The target was peptide methionine sulfoxide reductase MsrA from Bacillus subtilis, an enzyme that repairs oxidized methionine. Its site was a largely helical surface, rich in aromatic side chains and bordered by charged ones.

Target sequence: MSEKKEIATFAGGCFWCMVKPFDEQPGIEKVVSGYTGGHTENPTYEEVCSETTGHREAVQITFHPDVFPYEKLLELFWQQIDPTDAGGQFADRGSSYRAAIFYHNDKQKELAEASKQRLAESGIFKDPIVTDILKAEPFYEAEGYHQHFYKKNPAHYQRYRTGSGRAGFISEHWGAK

Starting minibinder, 78 residues: SRRRRLLRRFLRELRRLIRERASREEYFRLMEEVYEASEDMDEFLDFEVEMVREIDSKEAKIALHQYVRRRLEAELRQ

This is the structural model for those sequences.
């Protein structure tokens, strides 16, 4: 059995919070914070935050699907976000914090759409599931000081997650995960 | 204790701002007072977490957190 690498790209609001759920697991080679989905090249954090570029904060995951299937990445992704929020994520408001799945091939598109449908049918959320499923576009790595925020200052990361409302939301809908 | 006295003062002001339907700028001025009174980033973040937990206003929670993100980002750049 050959080991293949694939790329997955998810926008789930503040990318400081979107690395740890995926990072350092068997089959996950790396997780990188960055920007994608907009119309400018090589954007800076400030430019993206101005909401003029169309870019979303996102994470890009290099993974080995024979060890860690894309469906499992989707399961983790859905557990991190408010999938009924079209205006941002939690206390992070605006287009750069809107959630999306960026698919890199037809199989990822099919699996993402199926997972969204299953989530809608599950009854976990009362409101419609509005998370975008979009074709992947160029991904631009964020500045080095943004990378792996949860490792650089774990206490700040935990407080940020709590203060934003993300930690409480996840606990309410999925349990203490 | 000093921390408890400060938190009570901040919550009193925060609740007043919520009753008055304050602007984002007014919430930011309060958070600047919280930041300046805090001994370090850890204490500042603890204040924000406690303040957010004690209120129901979505608008206030958003404004408080937007200020927190600005200060954390500035610290990361250093």
């Amino acid at each position: 059995m050959s080991e293949k690498k694939e790329i997955a790209t998810f926008a789930g609001g503040c990318f400081w919070c979107m690395v740890k759920p995926f990072d350092e697991q068997p089959g996950i080679e790396k997780v990188v914070s960055g920007y994608t989905g907009g119309h400018t090249e090589n954007p800076t954090y400030e430019e993206v935050c101005s909401e003029t570029t169309g870019h979303r904060e996102a994470v890009q995951i290099t993974f080995h699907p024979d060890v860690f299937p894309y469906e499992k990445l989707l399961e983790l992704f859905w557990q991190q976000i408010d999938p009924t929020d079209a205006g941002g994520q939690f206390a992070d408001r605006g287009s750069s914090y809107r959630a999306a799945i960026f698919y890199h091939n037809d199989k990822q598109k099919e699996l993402a759409e199926a997972s969204k449908q299953r989530l809608a049918e599950s009854g976990i959320f009362k409101d419609p599931i509005v998370t975008d499923i979009l074709k992947a576009e160029p991904f631009y790595e964020a500045e080095g000081y943004h990378q792996h925020f949860y490792k650089k200052n774990p206490a700040h990361y935990q407080r940020y997650r709590t203060g934003s409302g993300r930690a409480g939301f996840i606990s309410e809908h999925w349990g203490a995960k | 204790s000093r921390r408890r006295r400060l938190l009570r003062r901040f919550l009193r002001e925060l609740r007043r701002l919520i009753r008055e339907r304050a602007s984002r700028e007014e919430y930011f001025r309060l958070m600047e007072e919280v930041y300046e009174a805090s001994e370090d980033m850890d204490e500042f973040l603890d204040f924000e977490v406690e303040m957010v937990r004690e209120i129901d206003s979505k608008e206030a929670k958003i404004a408080l957190h937007q200020y927190v993100r600005r200060r954390l980002e500035a610290e990361l750049r250093q």

The binder's third helix lay along target His156, Arg159 and Gly163, while its fourth covered target Trp16, Tyr45, Ala91 and Tyr160. Every structure and effect reported here was computed, not measured.

The first mutant, His65 to Asp with Arg69 to Phe, fell sharply in predicted affinity. Binder His65 had hydrogen-bonded to target Tyr160, and Arg69 had bonded to target Tyr45, Tyr97 and Tyr160 and paired with Glu57. Phenylalanine cannot supply those polar links, although no reliable complex emerged to show what replaced them.

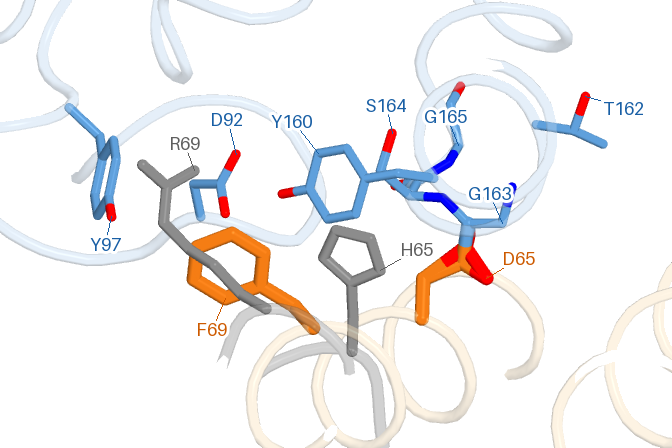
Arg69 to Phe and His65 to Asp (old side chains gray, new orange), with target Asp92, Tyr97 and Tyr160 in blue. Each close-up shows one of several predicted models, with close polar atoms joined by dashes; the description keeps to bonds found in a majority of the models.

With Asp42 to Arg, Leu45 to Gln, His65 to Ile and Arg69 to Leu, modelled binding was far weaker than in the working design. The binder's placement was uncertain. Among other changes, a positive charge replaced the aspartate that had paired with target Arg159.

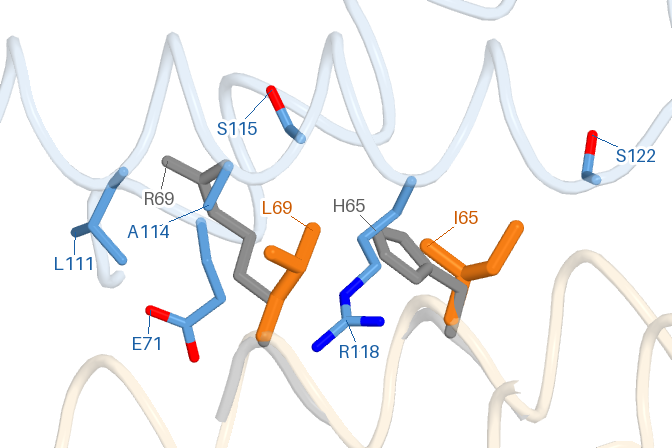
Arg69 to Leu and His65 to Ile, old binder overlaid on the new pose, with target Glu71, Leu111 and Arg118.

The mutant combining Met41 to Tyr, Glu48 to Arg, Val49 to Met and Glu73 to Asp was expected to bind much less strongly. The original residues had touched target His156, Gly163, Arg159 and Tyr145, respectively. Without a dependable new structure, no single cause could be identified.

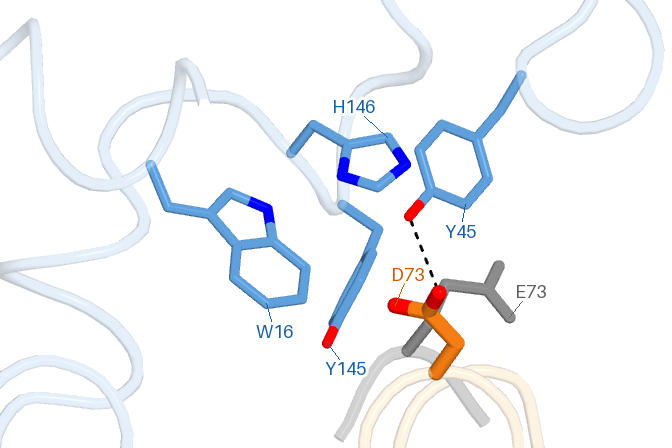
Glu73 to Asp, with target Trp16, Tyr45, Tyr145 and His146.

Met41 to Thr, Asp46 to Glu, Val49 to Leu and His65 to Val: a large predicted impairment. The first three kept their partners, but binder positions 65 and 69 both lost hydrogen bonds to target Tyr160, which may have contributed.

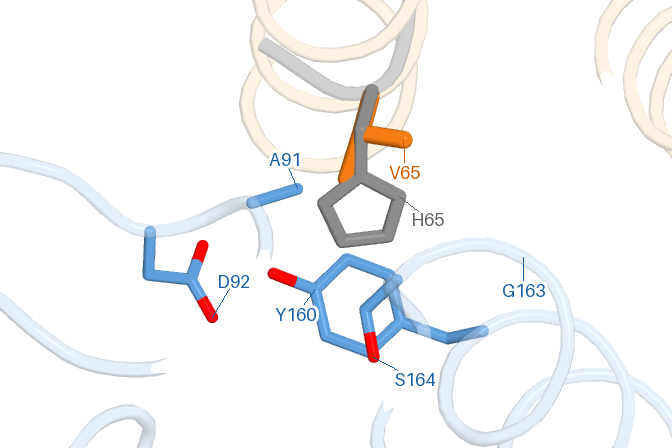
His65 to Val, with target Ala91, Tyr160 and Ser164.

Introducing Asp46 to Arg and His65 to Ile greatly lowered predicted binding. No trustworthy arrangement was found. Binder Asp46 had formed a salt bridge with target Arg159, which arginine would tend to repel, and isoleucine could not reproduce the histidine's hydrogen bond.

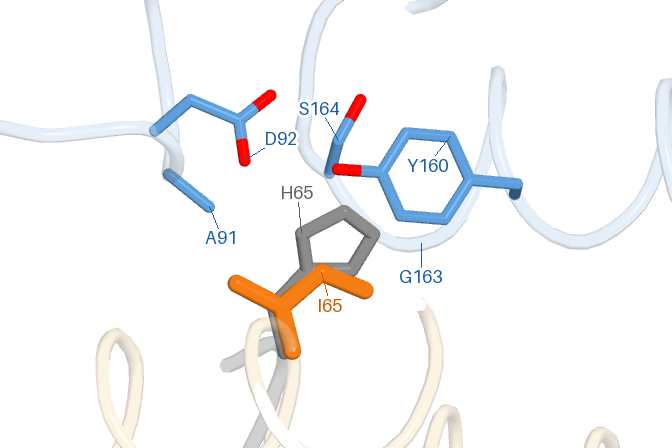
His65 to Ile, with target Ala91, Tyr160 and Gly163.

In silico, the affinity of the Arg69 to Trp, Arg77 to Met mutant declined steeply. Binder Arg77 had rested against target Tyr145, while Arg69 had occupied a polar niche that a bulky, neutral ring might fit poorly. The new contacts remained unresolved.

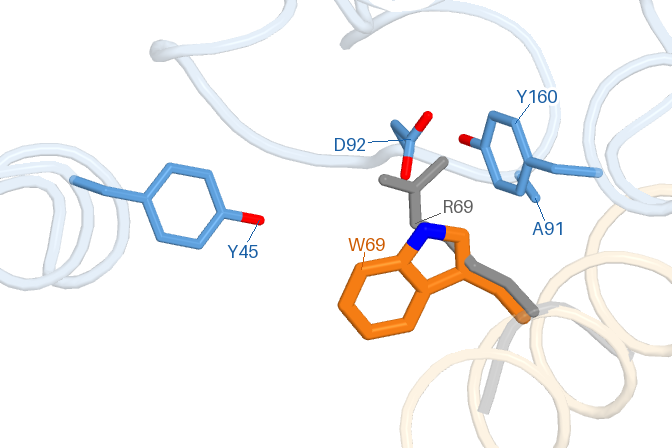
Arg69 to Trp, old binder overlaid on the new pose, with target Tyr45, Asp92 and Tyr160.

The binder was next modified through Asp42 to Gln, Val52 to Asn, Ile62 to Trp and His65 to Thr, and its predicted affinity fell heavily. Binder Ile62 had sat against target Ala91 and Arg93, where tryptophan may have been too large, but the complex was too uncertain to tell.

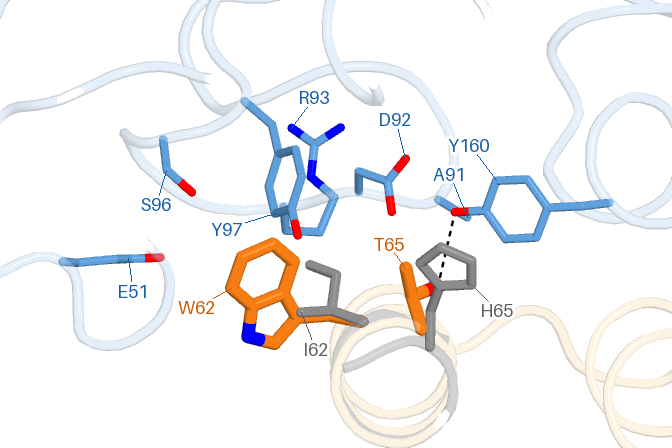
His65 to Thr and Ile62 to Trp, old binder overlaid on the new pose, with target Ala91, Arg93 and Tyr160.

In the Met41 to Ala mutant, computed binding was weaker than in the working design. Methionine had leaned on target His156, which alanine scarcely reached, and binder Leu72 also lost touch with target His156 and Tyr160. The longer side chain probably helped seat this edge of the interface.

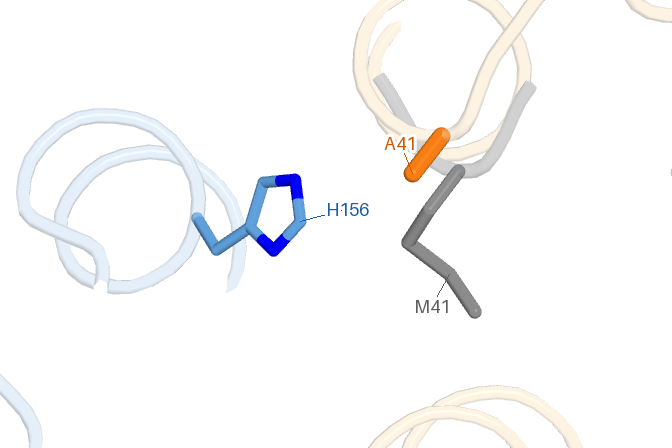
Met41 to Ala, with target His156.

The Leu45 to Asp mutant was predicted to bind far less strongly. Leucine had lain against target His156 and Arg159. Aspartate hydrogen-bonded to that histidine, but binder Met41 and Asp42 lost their interactions with it. A new polar bond apparently could not make up for lost nonpolar packing.

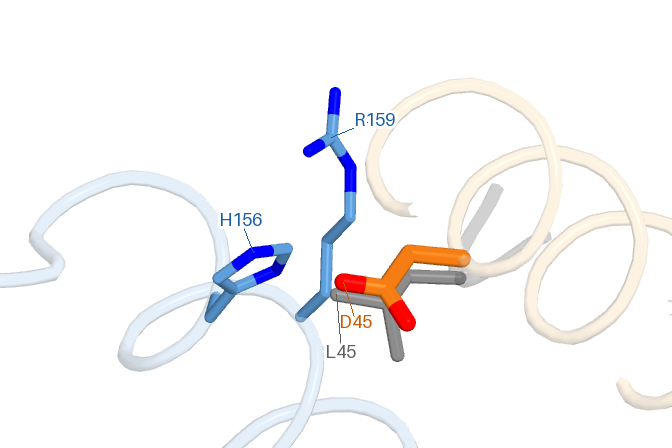
Leu45 to Asp, with target His156 and Arg159.

His65 to Phe alone: a large computed impairment. The new ring touched the same target residues but could not hydrogen-bond to target Tyr160, and binder Val49 came away from target Arg159 and Thr162. Extra bulk, lost polarity or both may have been responsible.

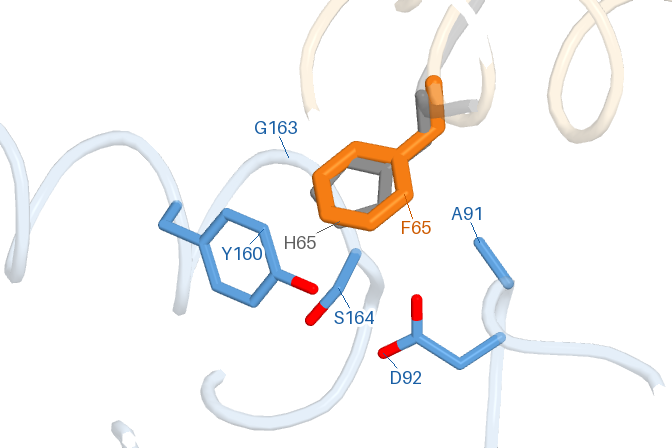
His65 to Phe, with target Ala91, Tyr160 and Ser164.

Introducing Asp42 to Val and Lys58 to Arg raised predicted binding, and this mutant became the working design. Binder position 42 traded a hydrogen bond to target His156 and a salt bridge to Arg159 for packing against that arginine, while binder Leu72 gained contact with target Phe149. The new Arg58 approached the like charge of target Arg93, so the contacts did not clearly explain the gain.

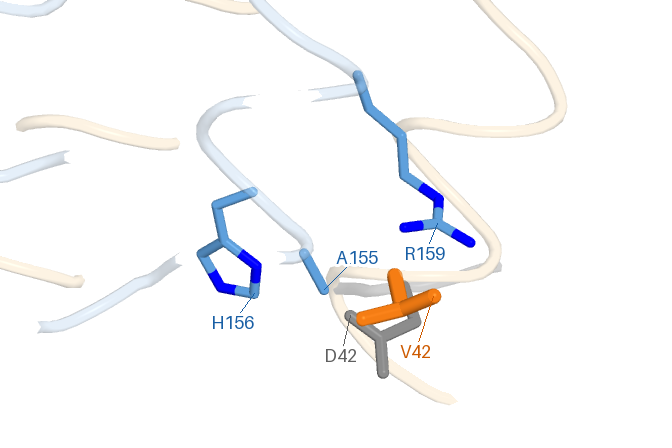
Asp42 to Val, with target Ala155, His156 and Arg159.

Computed affinity declined relative to the working design with Met41 to Leu, Val42 to Thr, Leu45 to Gln and Arg77 to Ser. Glutamine added hydrogen bonds to target His156, but serine gave up a salt bridge to target Glu46, and binder His65 lost its bond to target Tyr160. These losses may have outweighed the additions.

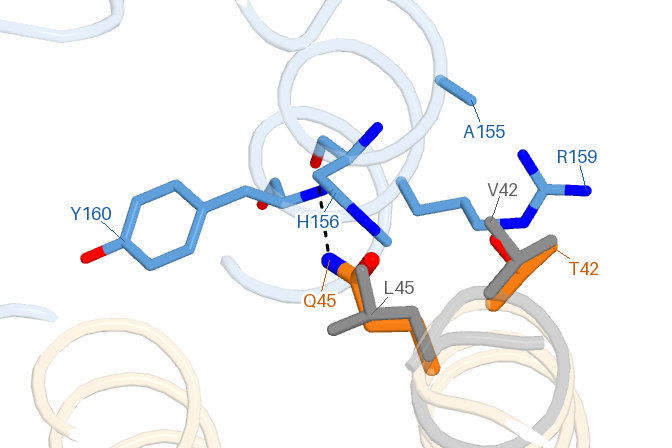
Leu45 to Gln and Val42 to Thr, with target His156 and Arg159.

Through Arg53 to Gln, Glu59 to Ser, His65 to Thr and Glu73 to Val, predicted affinity rose, and all four were carried forward. Threonine kept contact with target Ala91 and Tyr160 and hydrogen-bonded to the backbone of target Gly163. Valine stayed against target Trp16 and Tyr45, giving up a hydrogen bond to Tyr145 but removing a negative charge near target Glu46. Binder positions 53 and 59 made little or no contact. Relief of repulsion and a compact polar residue were plausible contributors, though neither was tested alone.

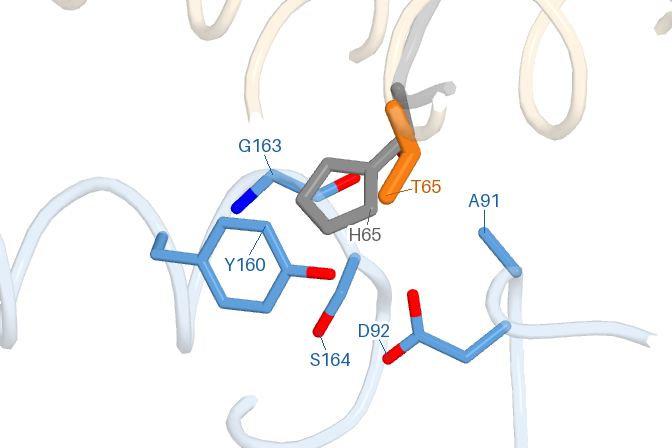
His65 to Thr, with target Ala91, Tyr160 and Gly163.

In the Asp46 to Leu mutant, modelled binding was far weaker than in the working design. The substitution removed the binder's remaining salt bridge to target Arg159, and the complex could no longer be placed reliably, suggesting that this charge pair anchored the third helix.

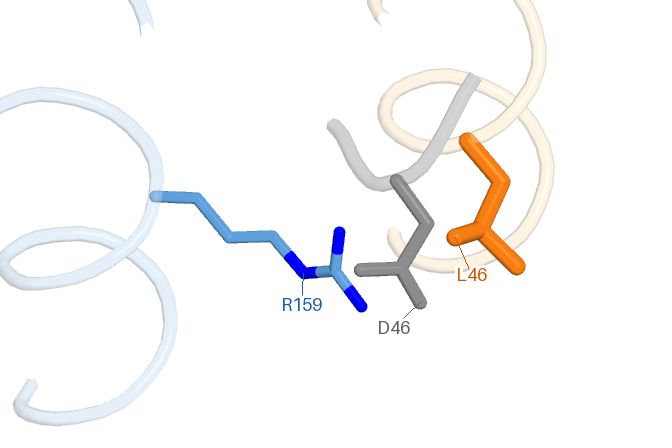
Asp46 to Leu, with target Arg159.

The Thr65 to Tyr, Val73 to Phe mutant was expected to bind much less strongly. Large rings replaced compact side chains beside target Tyr160 and Trp16, respectively. Crowding was a plausible cause, but there was no credible structure to confirm it.

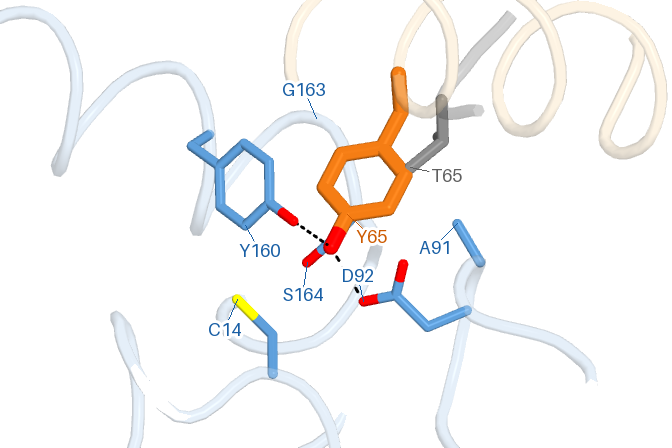
Thr65 to Tyr, with target Ala91, Asp92 and Tyr160.

Met41 to Pro, Val49 to Tyr, Lys61 to Met and Val73 to Leu: a severe predicted impairment. The binder sat differently, with its position 49 moving from target Arg159 to Ala155 and His156, and its Leu73 reaching target Phe15, Tyr35 and His146. Proline, which can disturb helices, lost methionine's contact with target His156.

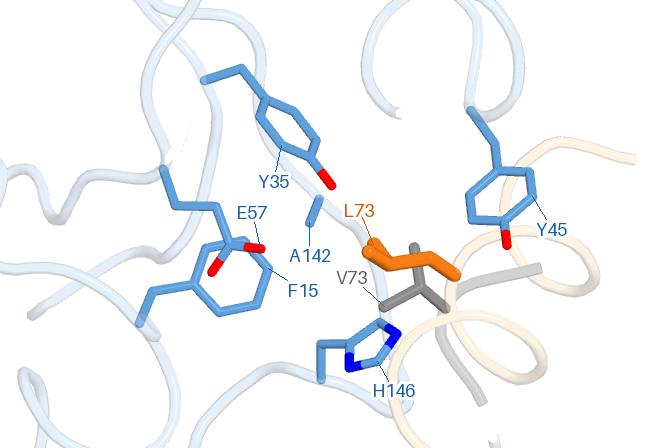
Val73 to Leu, old binder overlaid on the new pose, with target Phe15, Tyr35, Tyr45 and His146.

Introducing Asp46 to Gln and Val49 to His lowered computed binding drastically. Both positions left target Arg159 as the binder slid, glutamine toward target Gly163 and histidine toward target Phe90, Ala91 and Ser164. This was consistent with an anchoring salt bridge, although the histidine could also have driven the shift.

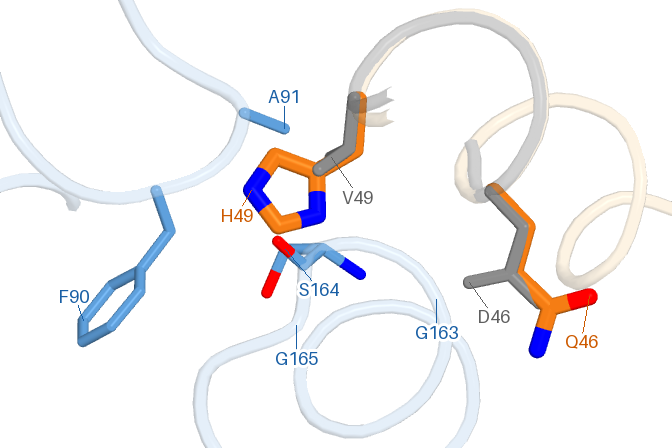
Val49 to His and Asp46 to Gln, old binder overlaid on the new pose, with target Phe90, Gly163 and Ser164.

In silico, affinity declined with Val42 to Asp and Arg69 to Leu. Aspartate recovered its polar links to target His156 and Arg159. Leucine still touched target Trp16 and Tyr160, but lacked the arginine's hydrogen bonds and its salt bridge, by then with target Asp92. Packing alone seemed a poor replacement there.

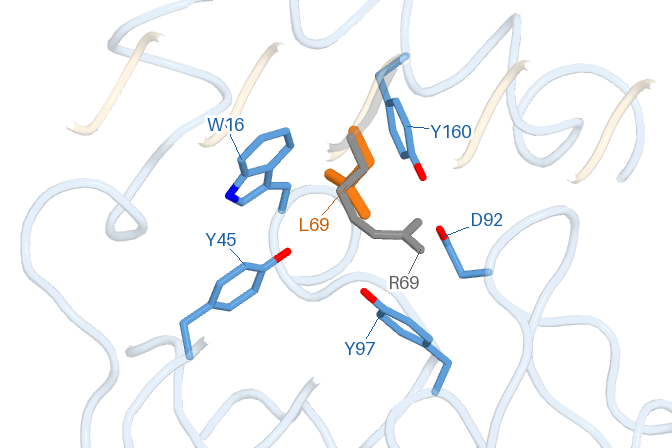
Arg69 to Leu, with target Trp16, Asp92, Tyr97 and Tyr160.

The binder was modified through Glu48 to Trp, and its predicted affinity rose slightly, so the substitution was kept. Glutamate had only grazed target Gly163, whereas tryptophan spread over target Tyr160, Gly163 and Ser164. The broad ring probably suited the open surface beside glycine.

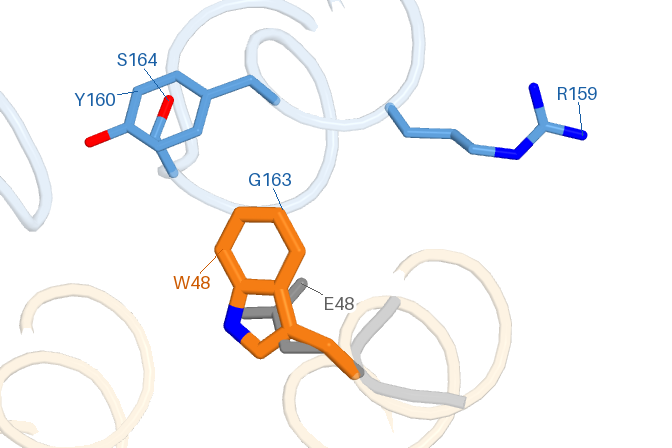
Glu48 to Trp, with target Tyr160, Gly163 and Ser164.

This mutant was the best design overall, with a confidently modelled interface and far better predicted binding than the start. It carried Asp42 to Val, Glu48 to Trp, Arg53 to Gln, Lys58 to Arg, Glu59 to Ser, His65 to Thr and Glu73 to Val.

Final sequence: SRRRRLLRRFLRELRRLIRERASREEYFRLMEEVYEASEDMVEFLDFWVEMVQEIDSRSAKIALTQYVRRRLVAELRQ

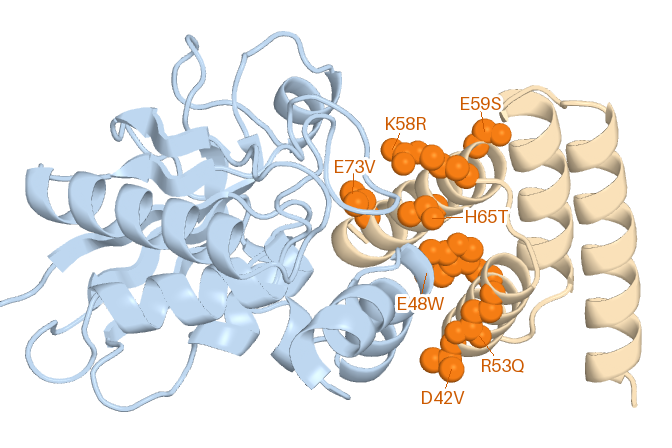
The final complex, target pale blue and binder pale orange, with side chains that differ from the start as orange spheres.

On the binder's third helix, the predictions favored an acidic Asp46 facing target Arg159, with nonpolar Met41, Leu45 and Val49 covering that arginine and target His156. Binder Trp48 added a little beside target Gly163. On the fourth helix they favored Arg69, bonding to the target's tyrosines and a nearby carboxylate, although it was never replaced alone. A modestly sized polar residue, histidine or threonine, suited binder position 65, while nonpolar Leu72, Val73 and Leu76 covered the aromatic patch around target Trp16.

The predictions disfavored shortening binder Met41 to alanine, putting aspartate at 45, removing the negative charge at 46 and placing phenylalanine at 65. Combinations that stripped the charge from 69 or enlarged Val49 or Val73 also fared poorly.